# Editing a minibinder against DNA protection during starvation protein 2

Target, DNA protection during starvation protein 2: MTAVRSTLPDEARRVSCEALQDTLVDLLGLSLIGKQAHWNIVGPRFRSIHLQLDEVVSAARNFADTVAERSAALGVPPDGRPETIAKAFTLPAPKEGWVRDSDAVQVMVESLQDAIARLRERIDATEKADLVTQDLLIGITAELEKQRWMFDAENFPREG

Starting binder: GLMEEMRRLYRAMAATDDAAEIFAIKERRRGVLYAADAQGLVLSPEVAEQLRESNRKYLSYLR

In silico complex, binder last:
């Protein structure tokens, strides 16, 4: 049954699926830290940041699905197990307990910035290996840049 | 064909500095690229390089 296997050479498939798996870990982890902050945020900007966190979670979950399906289409089983995420996820995350609105914004900006930097490296890595995967990673990068901008705007000091 | 549509979208993205148009063209290009991949079409070296240039322009609008 060859319909699952891509036409990519083996090395290109390996490079592409490594990028996809690393991205899957980042996105699933982002969805978890986003929800963690969403549940525990307190402060004067609660409502706006509470809602914005769920937009990040929704985007991360949708992209994780797409990334996993691309990996499967290339013939490599994606690995989204909780055990894998716990071992491999390294982005900045909110601390345990209540999270001030300003701290939630700061950690999400830092986490999104790091995820974007990793994505840009993977975009470079897939340029010759797999332009389809590269295009997917570019789309994810665009959305995470937008989300980071939304949180950056909340960081801006109010003119008083 | 899909290859000619890719060339058309490359030219359209190269010809505009309007961010909304650039983002809209990127969305259309994704669909065409995925369709070509599903058919097993191999991008010519010319089209592959055009796609890379188009991606660099798109990324520059993200900063």
């Amino acid at each position: 049954m060859t319909a699952v296997r891509s036409t990519l050479p083996d090395e290109a498939r390996r490079v592409s699926c490594e990028a996809l798996q690393d991205t899957l870990v980042d996105l699933l982890g982002l969805s978890l830290i986003g929800k963690q902050a969403h549940w525990n945020i307190v402060g004067p900007r609660f409502r706006s940041i509470h809602l914005q966190l769920d937009e990040v979670v929704s985007a991360a979950r949708n992209f994780a699905d797409t990334v996993a399906e691309r990996s499967a289409a290339l013939g490599v089983p994606p690995d989204g197990r909780p055990e894998t995420i716990a071992k491999a996820f390294t982005l900045p995350a909110p601390k345990e307990g209540w999270v001030r609105d300003s701290d939630a914004v700061q950690v999400m900006v830092e986490s999104l910035q790091d995820a974007i930097a990793r994505l840009r490296e993977r975009i470079d890595a897939t340029e010759k290996a797999d332009l389809v995967t590269q295009d997917l990673l570019i789309g994810i990068t665009a959305e995470l840049e937008k989300q980071r901008w939304m949180f950056d705007a909340e960081n801006f000091p109010r003119e008083g | 064909g899909l290859m000619e549509e890719m060339r058309r979208l490359y030219r359209a993205m190269a010809a505009t500095d309007d961010a909304a148009e650039i983002f809209a063209i990127k969305e259309r290009r994704r669909g065409v690229l995925y369709a070509a991949d599903a058919q097993g079409l191999v991008l010519s070296p010319e089209v592959a390089e055009q796609l890379r240039e188009s991606n660099r322009k798109y990324l520059s609008y993200l900063r």

All structures and effects on binding described here were computed by a predictive model, not measured.

## Step 1: L33→K

The binder carrying L33→K underperformed the starting design in silico. In binder helix 2, L33 had rested against target V132 and D135, and the model could not place the variant reliably. Lysine might have paired with the aspartate, but losing a well-fitted nonpolar contact with the valine probably mattered more. The starting design remained the incumbent, the best so far.

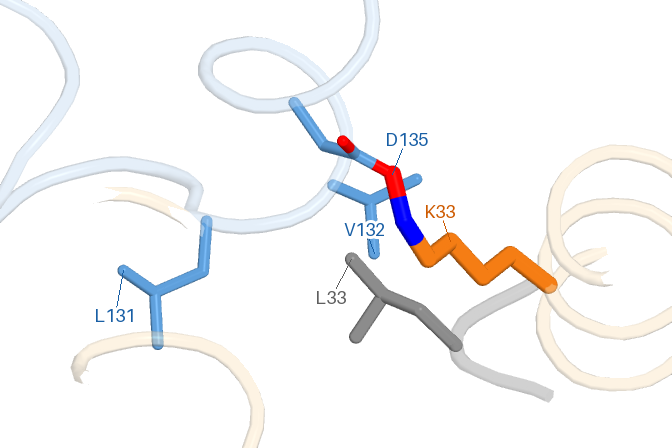
L33→K, with the old side chain in gray, the new one in orange, and target L131, V132 and D135 in blue. Each close-up shows one of several predicted models, with close polar atoms joined by dashes; the description keeps to bonds found in a majority of the models.

## Step 2: R30→I + Y34→V

With R30→I + Y34→V, the design was less likely to bind, by the model, and both edits were dropped. In helix 2, binder R30 had only grazed target D135 and G139, while binder Y34 lay against target V132. No dependable complex emerged. Both replacements are shorter, β-branched residues, which may have cost reach or helix stability, but their effects could not be separated.

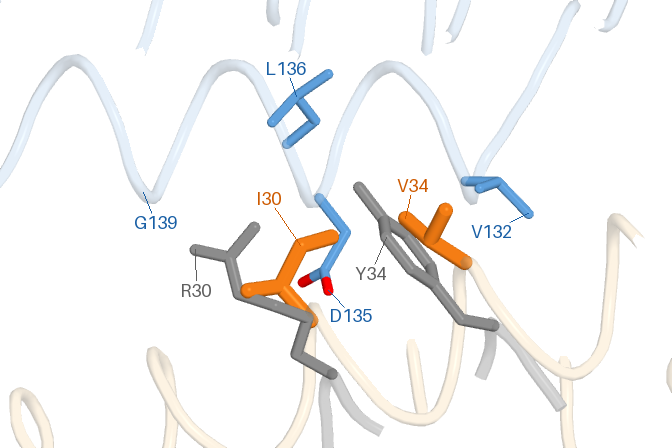
R30→I + Y34→V, shown with target V132, D135, L136 and G139.

## Step 3: L33→V + L51→I

L33→V + L51→I underperformed in silico, leaving the incumbent in place. Binder L33 had covered target V132 and D135, and binder L51, in helix 3, had met target L131. The variant's placement was uncertain. Since both edits preserved nonpolar character, side-chain shape or helix preference seemed to matter as well.

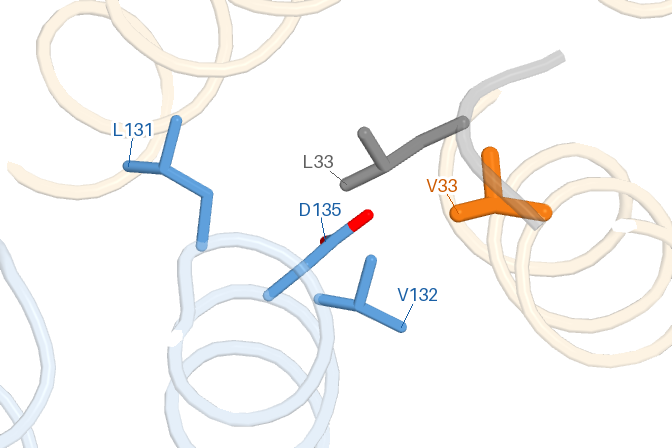
L33→V beside target L131, V132 and D135.

## Step 4: L33→G

The model rated L33→G less likely to bind than the incumbent, and it was discarded. Glycine removed the side chain that had touched target V132 and D135, and no clear binding mode remained. A gap at the interface and a more flexible helix 2 were both plausible causes.

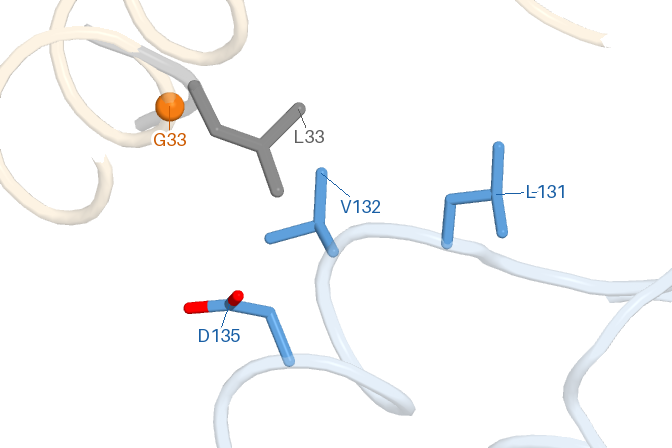
L33→G laid onto the earlier design's pose, with target L131, V132 and D135.

## Step 5: L33→F + D37→Q

In silico, L33→F + D37→Q underperformed and was not kept. Both helix 2 residues had contacted target V132, and binder D37 had also formed a salt bridge with target R70. The model settled on no reliable arrangement. Phenylalanine may have been too bulky, or neutral glutamine a poor partner for arginine.

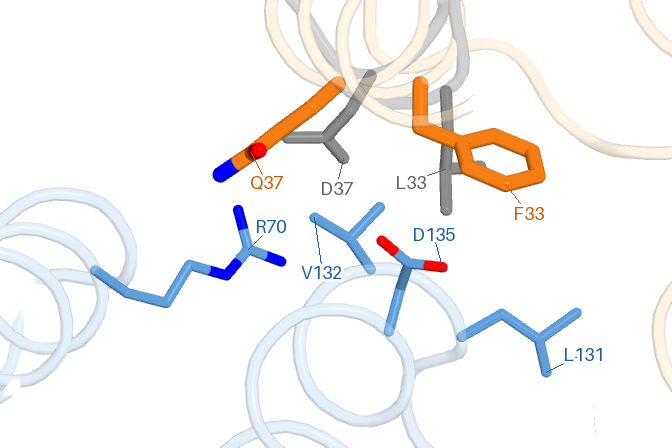
L33→F + D37→Q superimposed on the earlier design's pose, with target R70, L131, V132 and D135.

## Step 6: D37→Q + L51→V

D37→Q + L51→V made binding less likely, by the model, so the starting design stood. The pair removed the charge facing target R70 and shortened the side chain that had reached target L131. Either loss could explain why the variant had no trustworthy placement, and neither edit was tested alone.

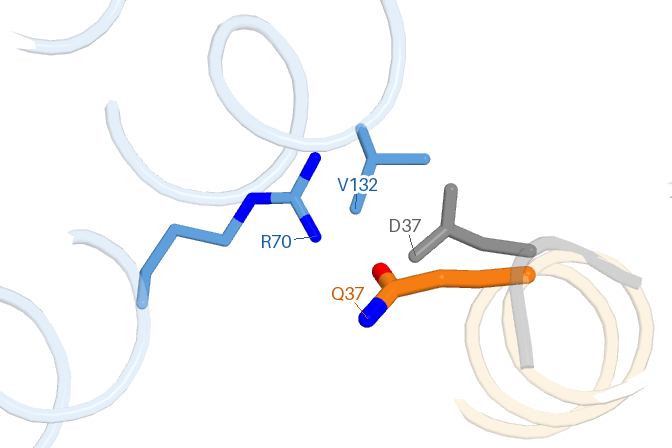
D37→Q laid onto the earlier design's pose, with target R70 and V132.

## Step 7: A14→R + R28→G

A14→R + R28→G outperformed the starting design in silico and became the incumbent. Binder position 14, in helix 1, and position 28, in helix 2, made no persistent contact with the target before or after. The contacts therefore did not explain the gain, and neither edit could be credited individually. Both were carried forward.

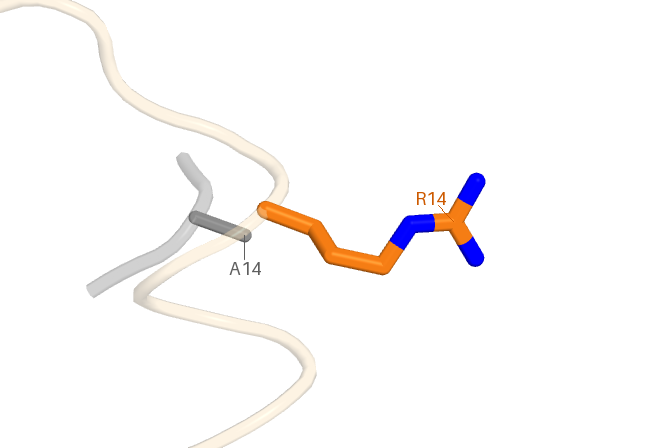
A14→R, with no target residue near enough to be drawn.

## Step 8: K26→Y + D37→E

K26→Y + D37→E left the design about as likely to bind, by the model, and was not adopted. In helix 2, binder K26 had formed a salt bridge with target D135 and touched target I138. Tyrosine kept both partners, with a hydrogen bond replacing the bridge. Binder E37 retained target R70 and V132 and added a salt bridge to target R5. Binder R30 and Y34 also engaged target D135, yet these extra contacts brought no net predicted benefit.

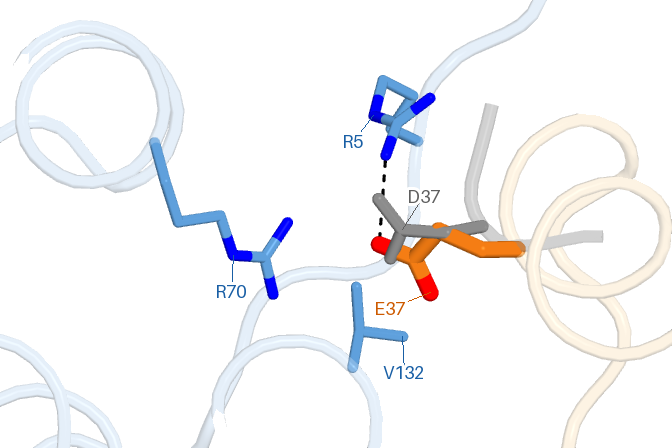
D37→E with target R5, R70 and V132.

## Step 9: G40→T

G40→T underperformed the incumbent by a wide margin in silico and was rejected. Binder G40 sat in a loop, only brushing target R5, and the variant could not be positioned with confidence. So slight a contact hardly explained the loss. Glycine permits backbone angles that threonine disfavors, so the loop may have needed it to arrange the neighboring helices.

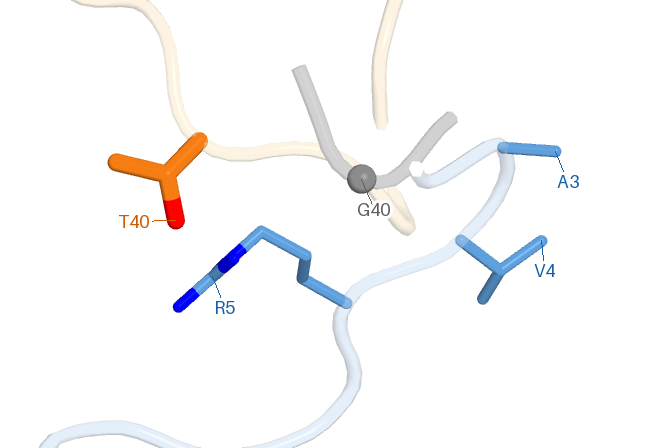
G40→T overlaid on the earlier design's pose, with target A3, V4 and R5.

## Step 10: L62→H + R63→W

By the model, L62→H + R63→W was far less likely to bind, and the incumbent stayed. At the end of helix 3, binder L62 had leaned on target A142, while the terminal binder R63 lightly touched target E145 and R148. The new complex was poorly defined. A polar histidine may have spoiled the nonpolar contact, or tryptophan may have been hard to accommodate.

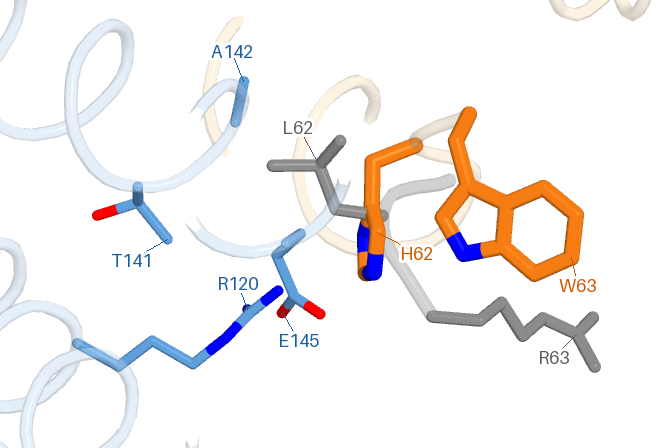
L62→H + R63→W laid onto the earlier design's pose, with target R120, T141, A142 and E145.

## Step 11: R52→L

The single edit R52→L underperformed in silico and was set aside. From helix 3, binder R52 had donated a hydrogen bond to the backbone of target E127 and lain along target E127, K128 and L131. Leucine still touched E127 and L131 but lost K128 and the hydrogen bond.

The binder also shifted. Its N55 switched hydrogen-bond partners from target Q134 to D135, its K26 bonded to the backbone of that aspartate, and its L59 left target I123. The arginine had probably helped hold helix 3 in register.

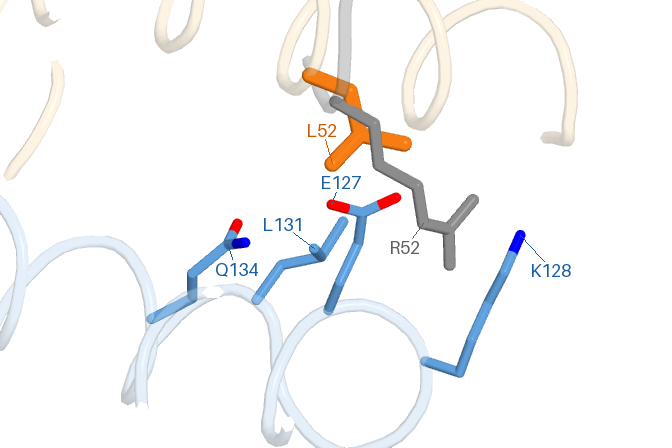
R52→L with target E127, K128, L131 and Q134.

## Step 12: D37→E + R56→Y

D37→E + R56→Y made the design much less likely to bind, by the model, and neither edit was kept. Binder D37 had paired with target R70, and binder R56, in helix 3, with target E127. No reliable complex was predicted. Because D37→E had been tolerated in step 8, albeit with a different partner edit, loss of the R56 salt bridge was the likelier cause.

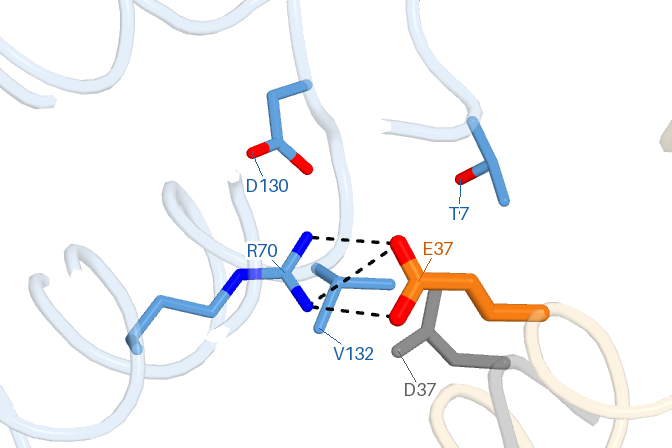
D37→E with target T7, R70, D130 and V132.

## Step 13: K26→Y + R29→M

K26→Y + R29→M outperformed the incumbent by a wide margin in silico and replaced it. Binder Y26 again exchanged lysine's salt bridge to target D135 for a hydrogen bond while staying against target I138. Also in helix 2, binder R29 had bridged to target D135, whereas methionine made no lasting target contact.

Binder R30 now lay against that aspartate and formed a salt bridge with it, and binder L33 reached target L131. Meanwhile, binder D37 lost its bridge to target R70, and binder R52 lost target L131. Thinning the cluster of positive side chains may have let helix 2 seat better, though this step alone could not assign the credit.

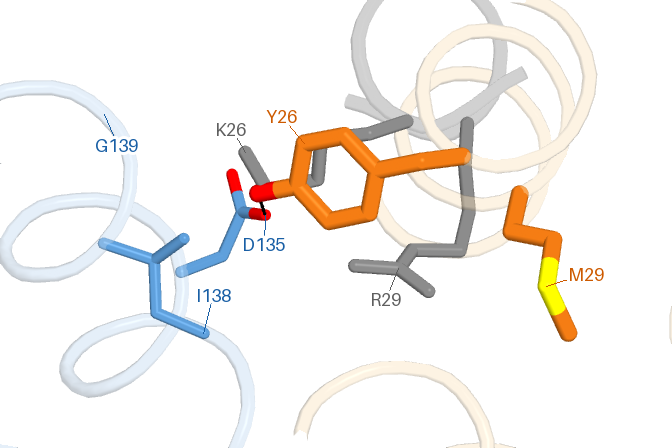
K26→Y + R29→M with target D135, I138 and G139.

## Step 14: L51→F + R56→E

In silico, L51→F + R56→E greatly underperformed the new incumbent and was dropped. Binder L51 had touched target L131, and binder R56 had paired with target E127. The variant's position was unresolved. Glutamate would put like charges together, consistent with the suspected role of R56 in step 12, but crowding by phenylalanine could also have contributed.

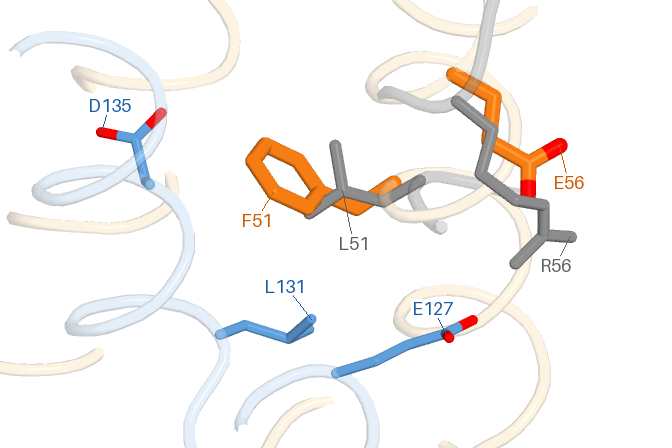
L51→F + R56→E with target E127, L131 and D135.

## Step 15: Y26→K

The reversion Y26→K was more likely to bind, by the model, and became the incumbent. Lysine gave up tyrosine's contact with target I138 and replaced its hydrogen bond to target D135 with a salt bridge, suggesting that charge pairing was worth more here. The design now differed from the step 7 incumbent only by R29→M, which isolated that edit as the source of the large predicted gain.

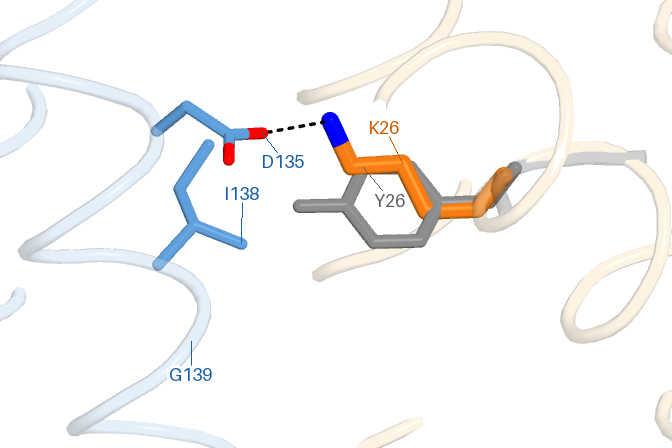
Y26→K with target D135, I138 and G139.

## Step 16: Y34→H + R52→W

Y34→H + R52→W underperformed in silico and was not carried forward. Binder H34 kept tyrosine's hydrogen bond to target D135 but no longer nestled against it. Binder W52 preserved the bond to the backbone of target E127 and the contacts with target E127 and K128, while binder L59 gained target R120. The smaller ring at 34 or the lost charge at 52 may have mattered, but such similar contacts offered no firm explanation.

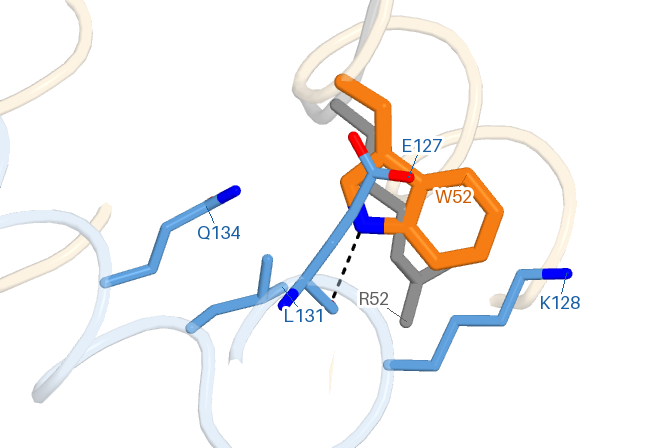
R52→W with target E127, K128, L131 and Q134.

## Step 17: K26→R

With K26→R, binding was less likely, by the model, and lysine was retained. Arginine kept the salt bridge to target D135 and added contact with target I138, so the contacts did not explain the decline. Like tyrosine, it may have fitted less well than the slimmer lysine.

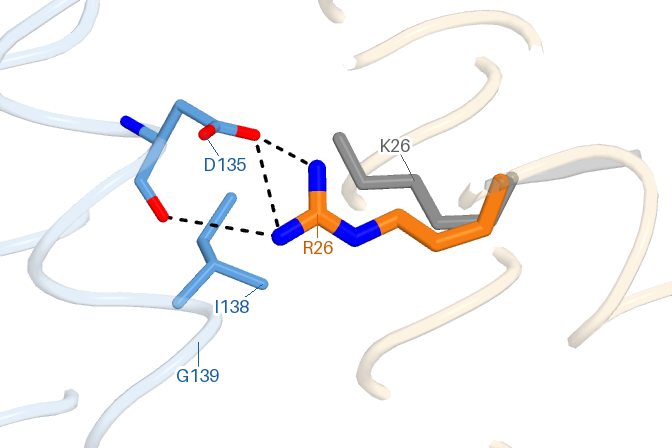
K26→R with target D135, I138 and G139.

## The final design: A14→R + R28→G + R29→M

The best design was the incumbent from step 15, which far outperformed the start in silico and had a confidently predicted interface.

Final binder: GLMEEMRRLYRAMRATDDAAEIFAIKEGMRGVLYAADAQGLVLSPEVAEQLRESNRKYLSYLR

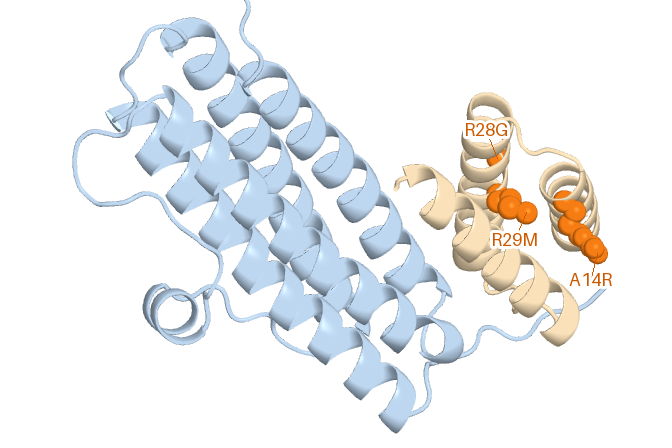
The final complex, with the target in pale blue, the binder in pale orange and the side chains that differ from the start as orange spheres.

## What the predictions favored

The predictions favored a binder whose helix 2 surrounded target D135, with K26 and R30 supplying salt bridges and Y34 a hydrogen bond. Lysine was preferred to arginine or tyrosine at binder position 26. At position 29, methionine was preferred to arginine, even though it gave up a salt bridge.

Nonpolar contacts ran alongside: binder L33 against target L131 and V132, binder Y58 and L59 against target I138, and binder L62 against target A142. Helix 3 also supplied polar anchors, with binder R52 and R56 holding target E127 by its backbone and its charge, and binder N55 bonding to target Q134. Binder positions 55, 58 and 59 were never varied, so their preferences remained untested.

The clearest binder edits to avoid were lysine or glycine at 33, threonine at loop position 40, and leucine at 52. Replacing Y34, L51, R56 or L62 also lowered predicted binding, though these were changed only in pairs. Added contacts alone were a poor guide to which design the model preferred.